# Reshaping a minibinder against a phage killer protein

The target was a phage killer protein from Lactobacillaceae: MNYLTEEEIMEINRQIIQYAGEGMIQVLDPNGLNSIVEAPQQTFFGREAYPTVWLKAAYYLQKLTKKHVFADGNKRTALEATKVFLLLNNINVKFHGIEAGQMVLDVTNSPDSEEVMLKVARYLKNHQIKNKSE

The starting design was a 66-residue minibinder: MTAEEILELLSSEEFKKEKDFGSELFQEVISIIMKSKDLTRKEKIRLVIEADKNAGFLDEVNKILK

Here is the predicted structure of the unmutated complex.
Amino acid sequence: MNYLTEEEIMEINRQIIQYAGEGMIQVLDPNGLNSIVEAPQQTFFGREAYPTVWLKAAYYLQKLTKKHVFADGNKRTALEATKVFLLLNNINVKFHGIEAGQMVLDVTNSPDSEEVMLKVARYLKNHQIKNKSE
Amino acid sequence: MTAEEILELLSSEEFKKEKDFGSELFQEVISIIMKSKDLTRKEKIRLVIEADKNAGFLDEVNKILK
């Protein structure tokens, strides 16, 4: 399993803000960022806290969306970081820009809960682009 | 392909007109980036973001978020 690093998520945020041409590149909550990076890798009593690639991806998306670890671009960073995580694990997901934006907005307006995380995981899995022989 | 060759592809008018992020062209470019043996992991991440930028994905997302 290929996990994101703090440096990689920070670099994704930096590129997004630079592209936007406005906003501040700054980490507001370094401890929150560290927690987001570490939690998908956690095991308790020999069992993974987030046992599927889809739950790990949903964790990144939900927590980066809701925890305001960056001064700006948290929602866009959450979306791109999640996409990058899946690609690093040989999973491609089809996002249309409007649909992806709406999904992140729905997460923003929902509780920071396990139920929402499971919904995000199902959404990501259902949008997987399968690379297979014909 | 080198990072420079991929950046030229991402800057082409053919790629920039791409609006369907599940299209054969977009998927082929992402596959080239991710399967490359000439790119570091850092370069792959940077180029994926560049592809989303140049295809207009980030602009579309930002319209919904704002």
């Amino acid at each position: 399993m290929n996990y994101l690093t703090e440096e990689e998520i920070m670099e994704i945020n930096r590129q997004i803000i630079q592209y936007a041409g406005e906003g501040m590149i700054q980490v507001l909550d370094p401890n929150g960022l560290n927690s987001i990076v570490e939690a998908p890798q956690q095991t308790f009593f020999g069992r993974e806290a987030y046992p599927t690639v889809w739950l790990k991806a949903a964790y990144y998306l939900q927590k980066l969306t809701k925890k305001h670890v960056f001064a700006d671009g948290n929602k866009r960073t959450a979306l791109e970081a999640t996409k990058v995580f899946l690609l690093l694990n040989n999973i491609n997901v089809k996002f249309h820009g409007i649909e992806a934006g709406q999904m992140v907005l729905d997460v923003t307006n929902s509780p920071d809960s396990e139920e929402v995380m499971l919904k995000v995981a199902r959404y990501l899995k259902n949008h997987q682009i399968k690379n297979k022989s014909e | 392909m080198t990072a420079e060759e991929i950046l030229e592809l991402l800057s082409s008018e053919e790629f920039k007109k791409e609006k369907d992020f599940g299209s054969e062209l977009f998927q082929e470019v992402i596959s080239i980036i991710m399967k490359s043996k000439d790119l570091t992991r850092k370069e792959k991440i940077r180029l994926v973001i560049e592809a989303d930028k140049n295809a207009g994905f980030l602009d579309e997302v930002n319209k919904i978020l704002k």

The site was largely helical. Binder helix 3 rested on target L87 and L88. Helix 4 crossed a mixed surface, where the target's nonpolar I12 and V84 lay among the charged E8, E80 and K83. Helix 5 covered target Y19, R76 and the stretch from F95 to V104, while a binder loop reached target K94.

All structures and binding outcomes here were estimated by computation, and none was measured. Each variant was compared with the template, the best design so far, beginning with the starting design.

## 1. M34V/F57N/L58I

M34V/F57N/L58I was predicted to be harmful. In binder helix 5, F57 had lain against target L79, F95, H96, G97 and A100, whereas the small, polar asparagine reached only H96. Binder I58 lost target E80, and V34 kept both leucine partners. Losing the aromatic ring was a plausible cause, though it was not tested alone.

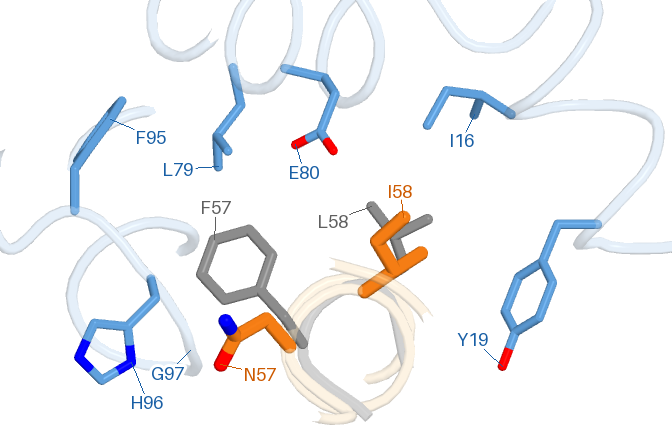
F57N and L58I near target Y19, E80, F95 and H96, with old side chains gray, new ones orange and target residues blue. Throughout, dashed lines are the polar contacts of just the one model drawn; only those that persist from model to model count as bonds in the text.

## 2. Q27L/N62D

Computed binding held about level with Q27L/N62D, so the template stayed. Leucine in binder helix 3 touched target I129 as glutamine had. Binder D62 added a salt bridge to target R76, while target Y19 traded binder L58 and D59 for I49 and E50.

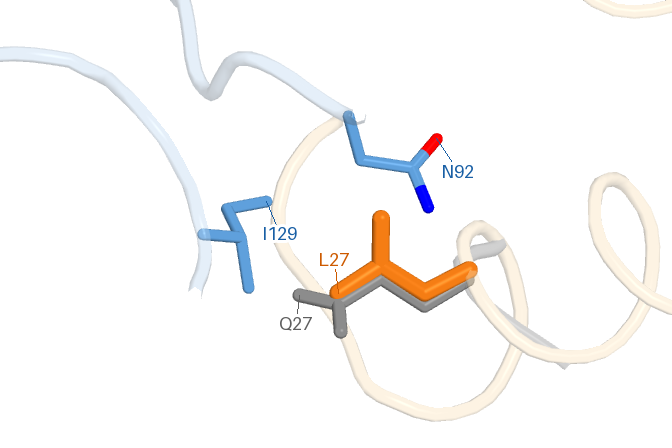
Q27L beside target N92 and I129.

## 3. F21H/I30E/I64F

With F21H/I30E/I64F, computed binding went down. Binder H21 hydrogen-bonded to target K83, and F64 extended to target Q102 and L105. In helix 3, E30 exchanged nonpolar contact with target L87 for bonds to K83 and N92. Those bonds may not have repaid the cost of drawing a charge out of water.

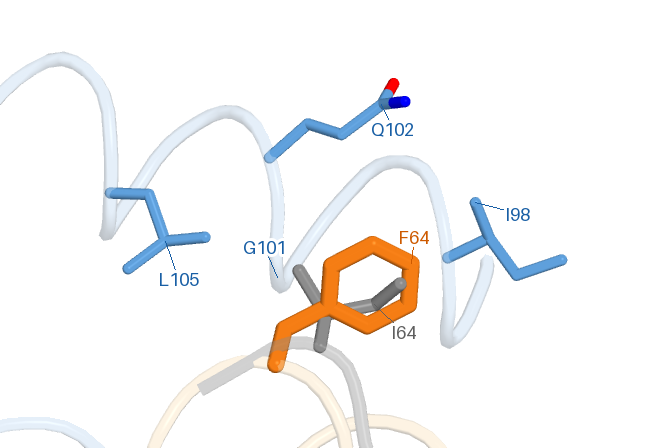
I64F among target I98, G101, Q102 and L105.

## 4. G22E/K53G/L58F

G22E/K53G/L58F was predicted to be harmless but offered no gain. Binder E22 hydrogen-bonded to target H96, and the larger F58 reached target I16. Binder G53 held target Y19 through its backbone, but D59 let go of that tyrosine, so gains and losses may have cancelled.

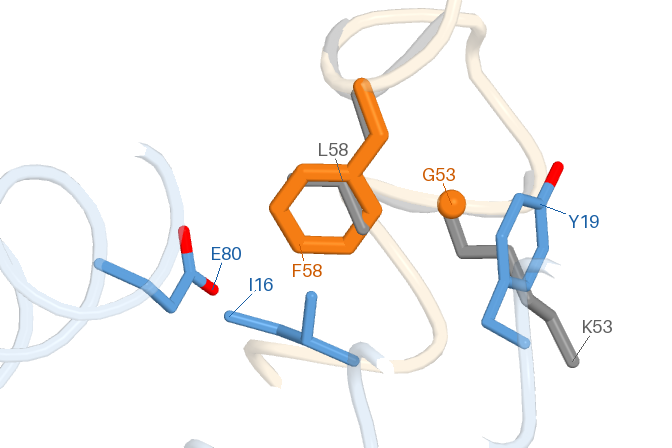
L58F and K53G with target I16, Y19 and E80.

## 5. M34Y/E60G

The pair M34Y/E60G was expected to hurt. Tyrosine in binder helix 3 left target L88 and reached N90 and N131. In helix 5, glycine lost the hydrogen bond that E60 had made to the backbone of target G97. Glycine also tends to destabilize helices, which may have contributed.

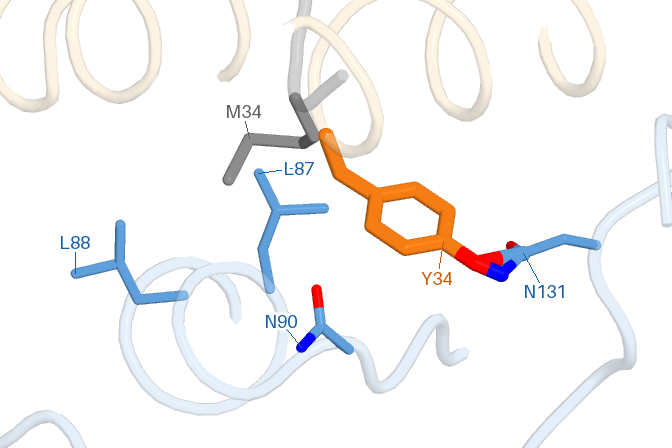
M34Y near target L87, L88, N90 and N131.

## 6. F21R/R41M/K53S

The F21R/R41M/K53S variant was predicted to bind more weakly. Binder R41 had tied helix 4 to the target through a salt bridge with E8 and a hydrogen bond to the Y3 backbone. Methionine touched target E8 and L88 but made neither bond, a likely cost. Binder R21 found no lasting partner, and S53 stayed against target Y19.

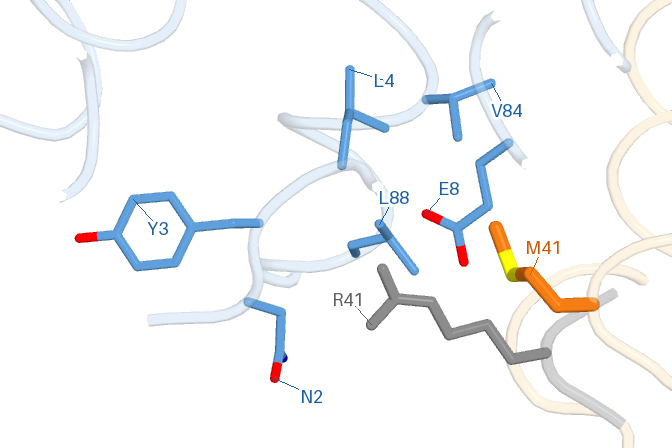
R41M beside target Y3, E8 and L88.

## 7. I30L/I45R/I64Y

I30L/I45R/I64Y made little difference to computed binding. In binder helix 4, R45 preserved contact with target E8, I12 and V84 and added a salt bridge to E11, illustrating how arginine's long stem can stand in for a nonpolar side chain. Binder Y64 gained target Q102 and L105, but L30 slipped off target L87, perhaps offsetting these additions.

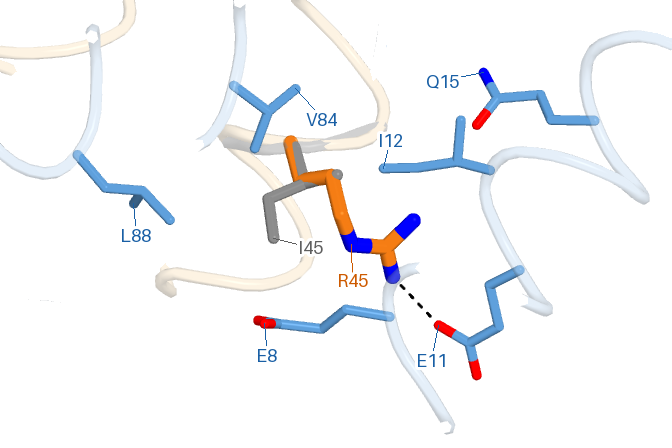
I45R among target E8, E11, I12 and V84.

## 8. I49V/D59L

I49V/D59L was expected neither to help nor to hurt. Valine in binder helix 4 kept target I12 and Q15 and exchanged E80 for Y19. Binder L59 lost its hold on target Y19, but binder E50 formed a hydrogen bond to that residue, possibly compensating.

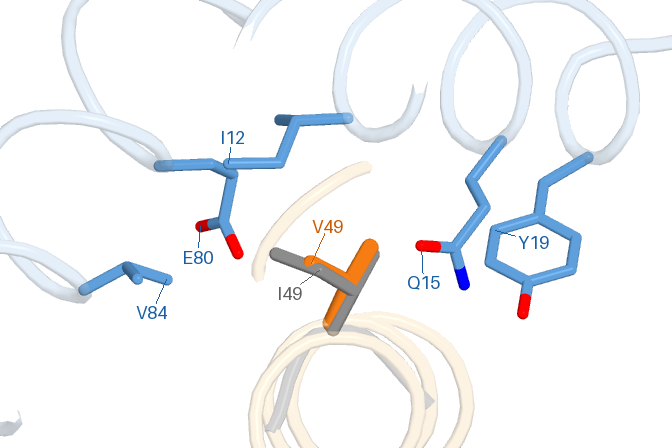
I49V with target I12, Q15, Y19 and E80.

## 9. R41K/K53S/L65I

Computed binding was essentially unchanged by R41K/K53S/L65I. Unlike methionine, lysine at binder position 41 retained the bonds to target E8 and the Y3 backbone, suggesting that either positive side chain could serve. Binder S53 still met target Y19, and I65 remained against target K75 and G101 while trading V104 for R76.

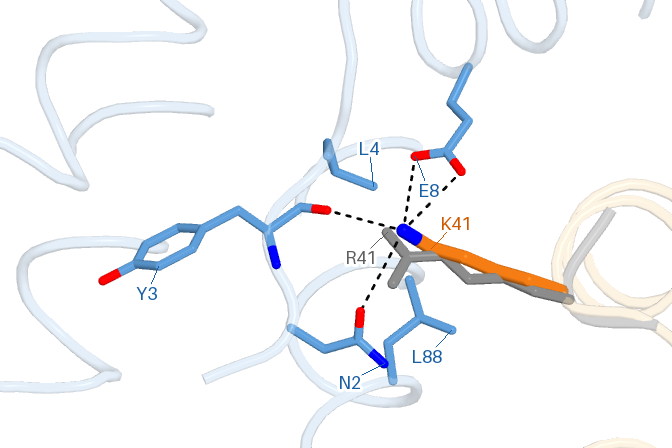
R41K near target N2, Y3, E8 and L88.

## 10. R41Y/E60D/I64M

Weaker binding was predicted for R41Y/E60D/I64M. Binder Y41 kept only target L88, losing the polar links to Y3 and E8. The shorter D60 no longer hydrogen-bonded to target G97, while M64 added target Q102. The missing bonds at either 41 or 60 could have explained the decline.

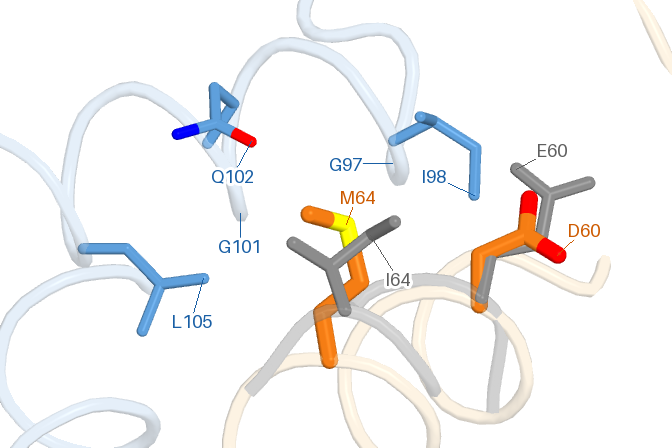
I64M and E60D beside target G97, I98, G101 and Q102.

## 11. R41Q/L58I/I64V

R41Q/L58I/I64V was predicted to be neutral. Binder Q41 lacked a charge but still hydrogen-bonded to target E8, so a polar link there may have mattered more than a full salt bridge. In helix 5, I58 only grazed target Y19 and E80, while V64 kept target I98 and G101 and added L105.

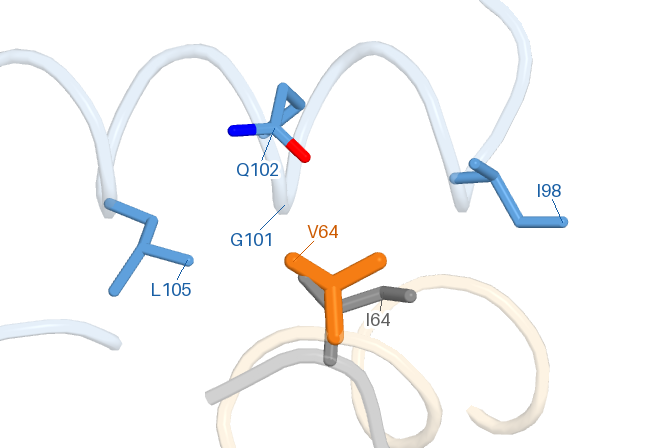
I64V with target I98, G101 and L105.

## 12. F26V/N62D

F26V/N62D left computed binding about where it was. Neither residue at position 26, in binder helix 3, engaged the target consistently. Binder D62 again paired with target R76, and target Y19 switched partners as in variant 2. An exposed salt bridge competes with water, which may explain the lack of benefit.

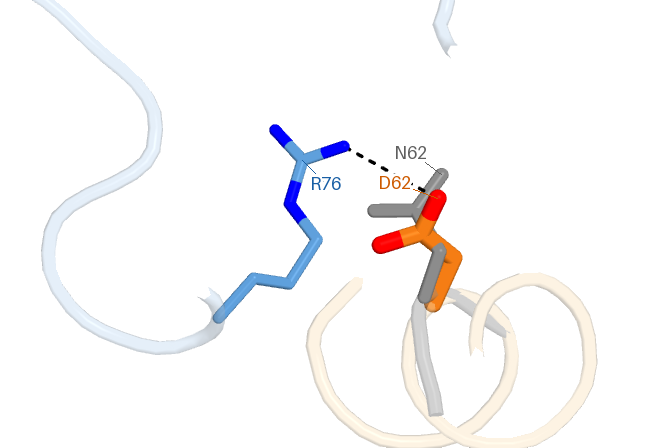
N62D beside target R76.

## 13. F21L/I49V/N62D

No clear shift in binding was predicted for F21L/I49V/N62D, and the starting design remained the template. Binder L21 settled against target F95, V49 kept target I12 and Q15 but lost E80, and D62 bridged to target R76. Once more, that charge pair came without an overall advantage.

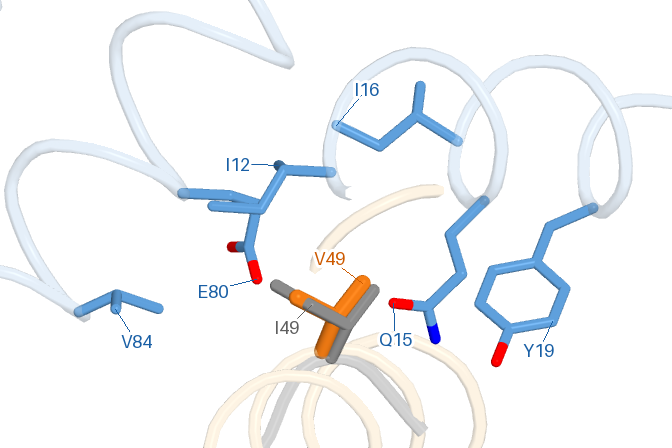
I49V near target I12, Q15, I16 and E80.

## 14. V48L/L65D

V48L/L65D drove computed binding down. Binder L48 touched target L87 just as valine had. Near the end of helix 5, D65 formed salt bridges with target K75 and R76 but abandoned G101 and V104. Since the variant with isoleucine here had been tolerated, this spot appeared to prefer a nonpolar side chain.

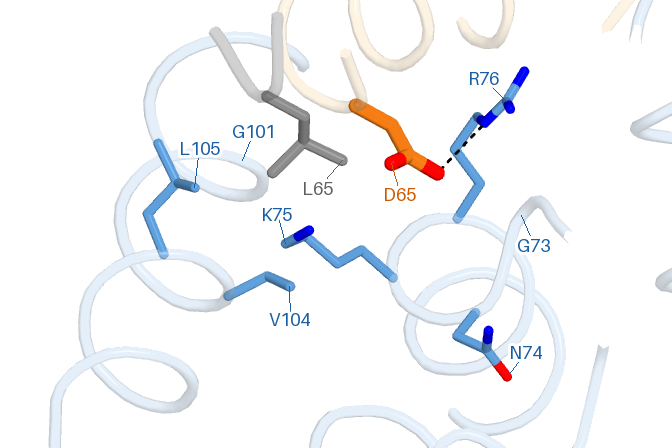
L65D among target K75, R76, G101 and V104.

## 15. F21Q/K53I

The F21Q/K53I variant was predicted to bind more tightly and became the template. In the binder loop, F21 had only brushed target F95, H96 and G97. Glutamine, whose amide both donates and accepts hydrogen bonds, engaged target K83 and the F95 backbone. In helix 4, I53 kept contact with target Y19, offering its ring an uncharged surface, although binder L58 lost that contact. Either change, or both, could have supplied the gain.

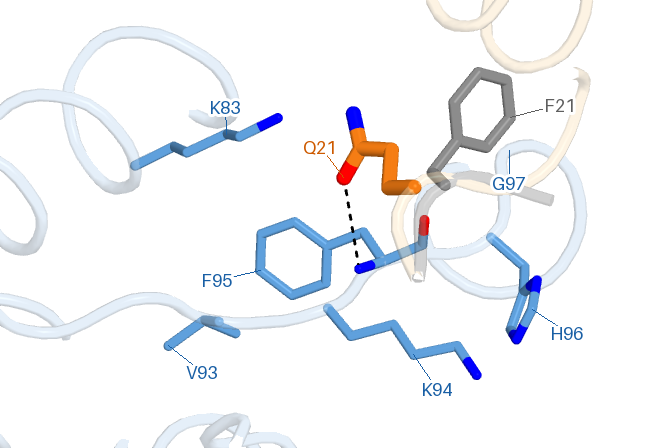
F21Q with target K83, F95, H96 and G97.

## 16. D52K/F57W/V61G

On the new template, D52K/F57W/V61G was predicted to be harmful. Binder position 52 lay near both target E80 and K83, so reversing its charge swapped which neighbor attracted and which repelled. The bulkier W57 only skimmed target H96, and G61 gave up target L79 and G97, probably loosening helix 5. Binder Q21 also lost its bond to target F95.

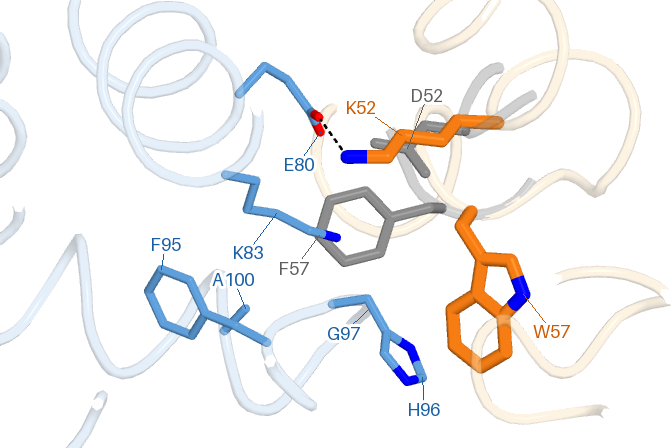
F57W and D52K near target E80, K83, F95 and H96.

## 17. F57E/N62E

Computed binding fell with F57E/N62E. Binder E57 kept target H96 and hydrogen-bonded to the G97 backbone, but no longer covered F95 or A100. Binder E62 paired with target R76, while Q21 again lost target F95. The new polar bonds apparently could not replace the phenylalanine's fit.

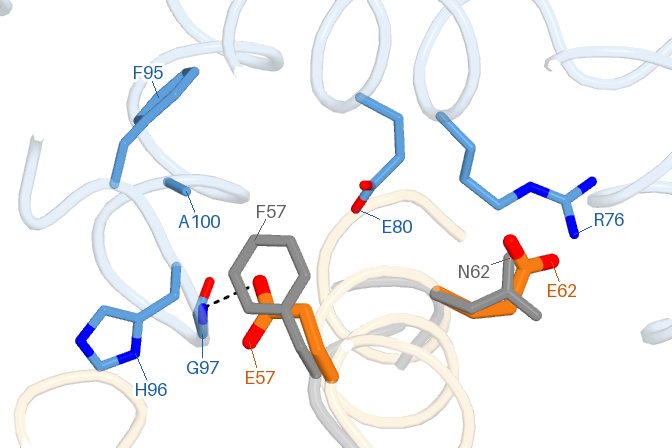
F57E and N62E beside target R76, F95, H96, G97 and A100.

## 18. E18T/K42M/I49V

E18T/K42M/I49V was expected to help, and all three changes were kept. In binder helix 4, K42 had lacked a stable partner, whereas methionine lay along target E7, E8 and E11. Binder R46 gained a salt bridge to target E11, and K35 bonded to the backbone of target K132. The loop residue T18 made no lasting contact, and V49 retained target I12 and Q15. Because I49V had appeared in two neutral variants, K42M seemed the likeliest contributor, though it was never isolated.

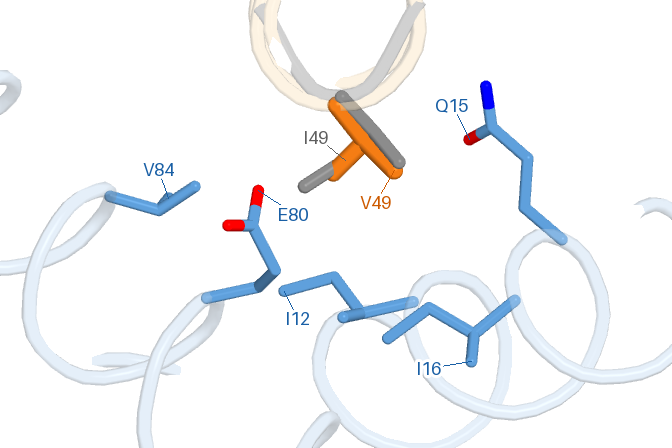
I49V among target I12, Q15, E80 and V84.

## The resulting design

The best design carried E18T/F21Q/K42M/I49V/K53I and was predicted to bind far better than the start, with a confidently modelled interface.

Its sequence was: MTAEEILELLSSEEFKKTKDQGSELFQEVISIIMKSKDLTRMEKIRLVVEADINAGFLDEVNKILK

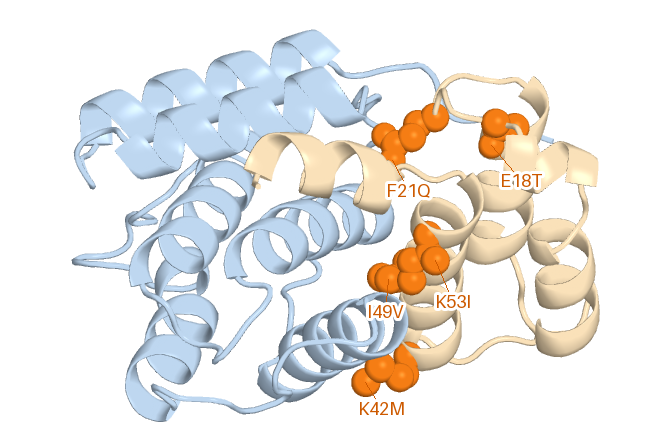
The final complex, with the target pale blue, the binder pale orange and side chains that differ from the start as orange spheres.

## What this target wants from a binder

The predictions favored nonpolar contact along three binder helices. I30, M34 and V48 covered target L87, I45 and V49 met target I12, and F57, V61, I64 and L65 lined the target from F95 to L105. Every variant replacing binder F57 fared worse, whether with asparagine, glutamate or tryptophan. Position 65 appeared to need an aliphatic side chain, whereas 64 accepted sizes from valine to tyrosine.

Around that core, the predictions favored glutamine at binder position 21 for the backbone of target F95, and arginine, lysine or glutamine at 41 to bond with target E8. The improved designs also placed isoleucine at 53 against target Y19 and, later, methionine at 42 along the target's E7, E8 and E11.

Since changes always came in groups, the cautions are inferences. The predictions argued against glycine at binder positions 60 and 61, side chains at 41 that lose the bond to target E8, and acidic residues at 30, 57 or 65. Extra salt bridges to target R76 never accompanied an improvement, so the predictions favored preserving nonpolar contact over trading it for a charge pair.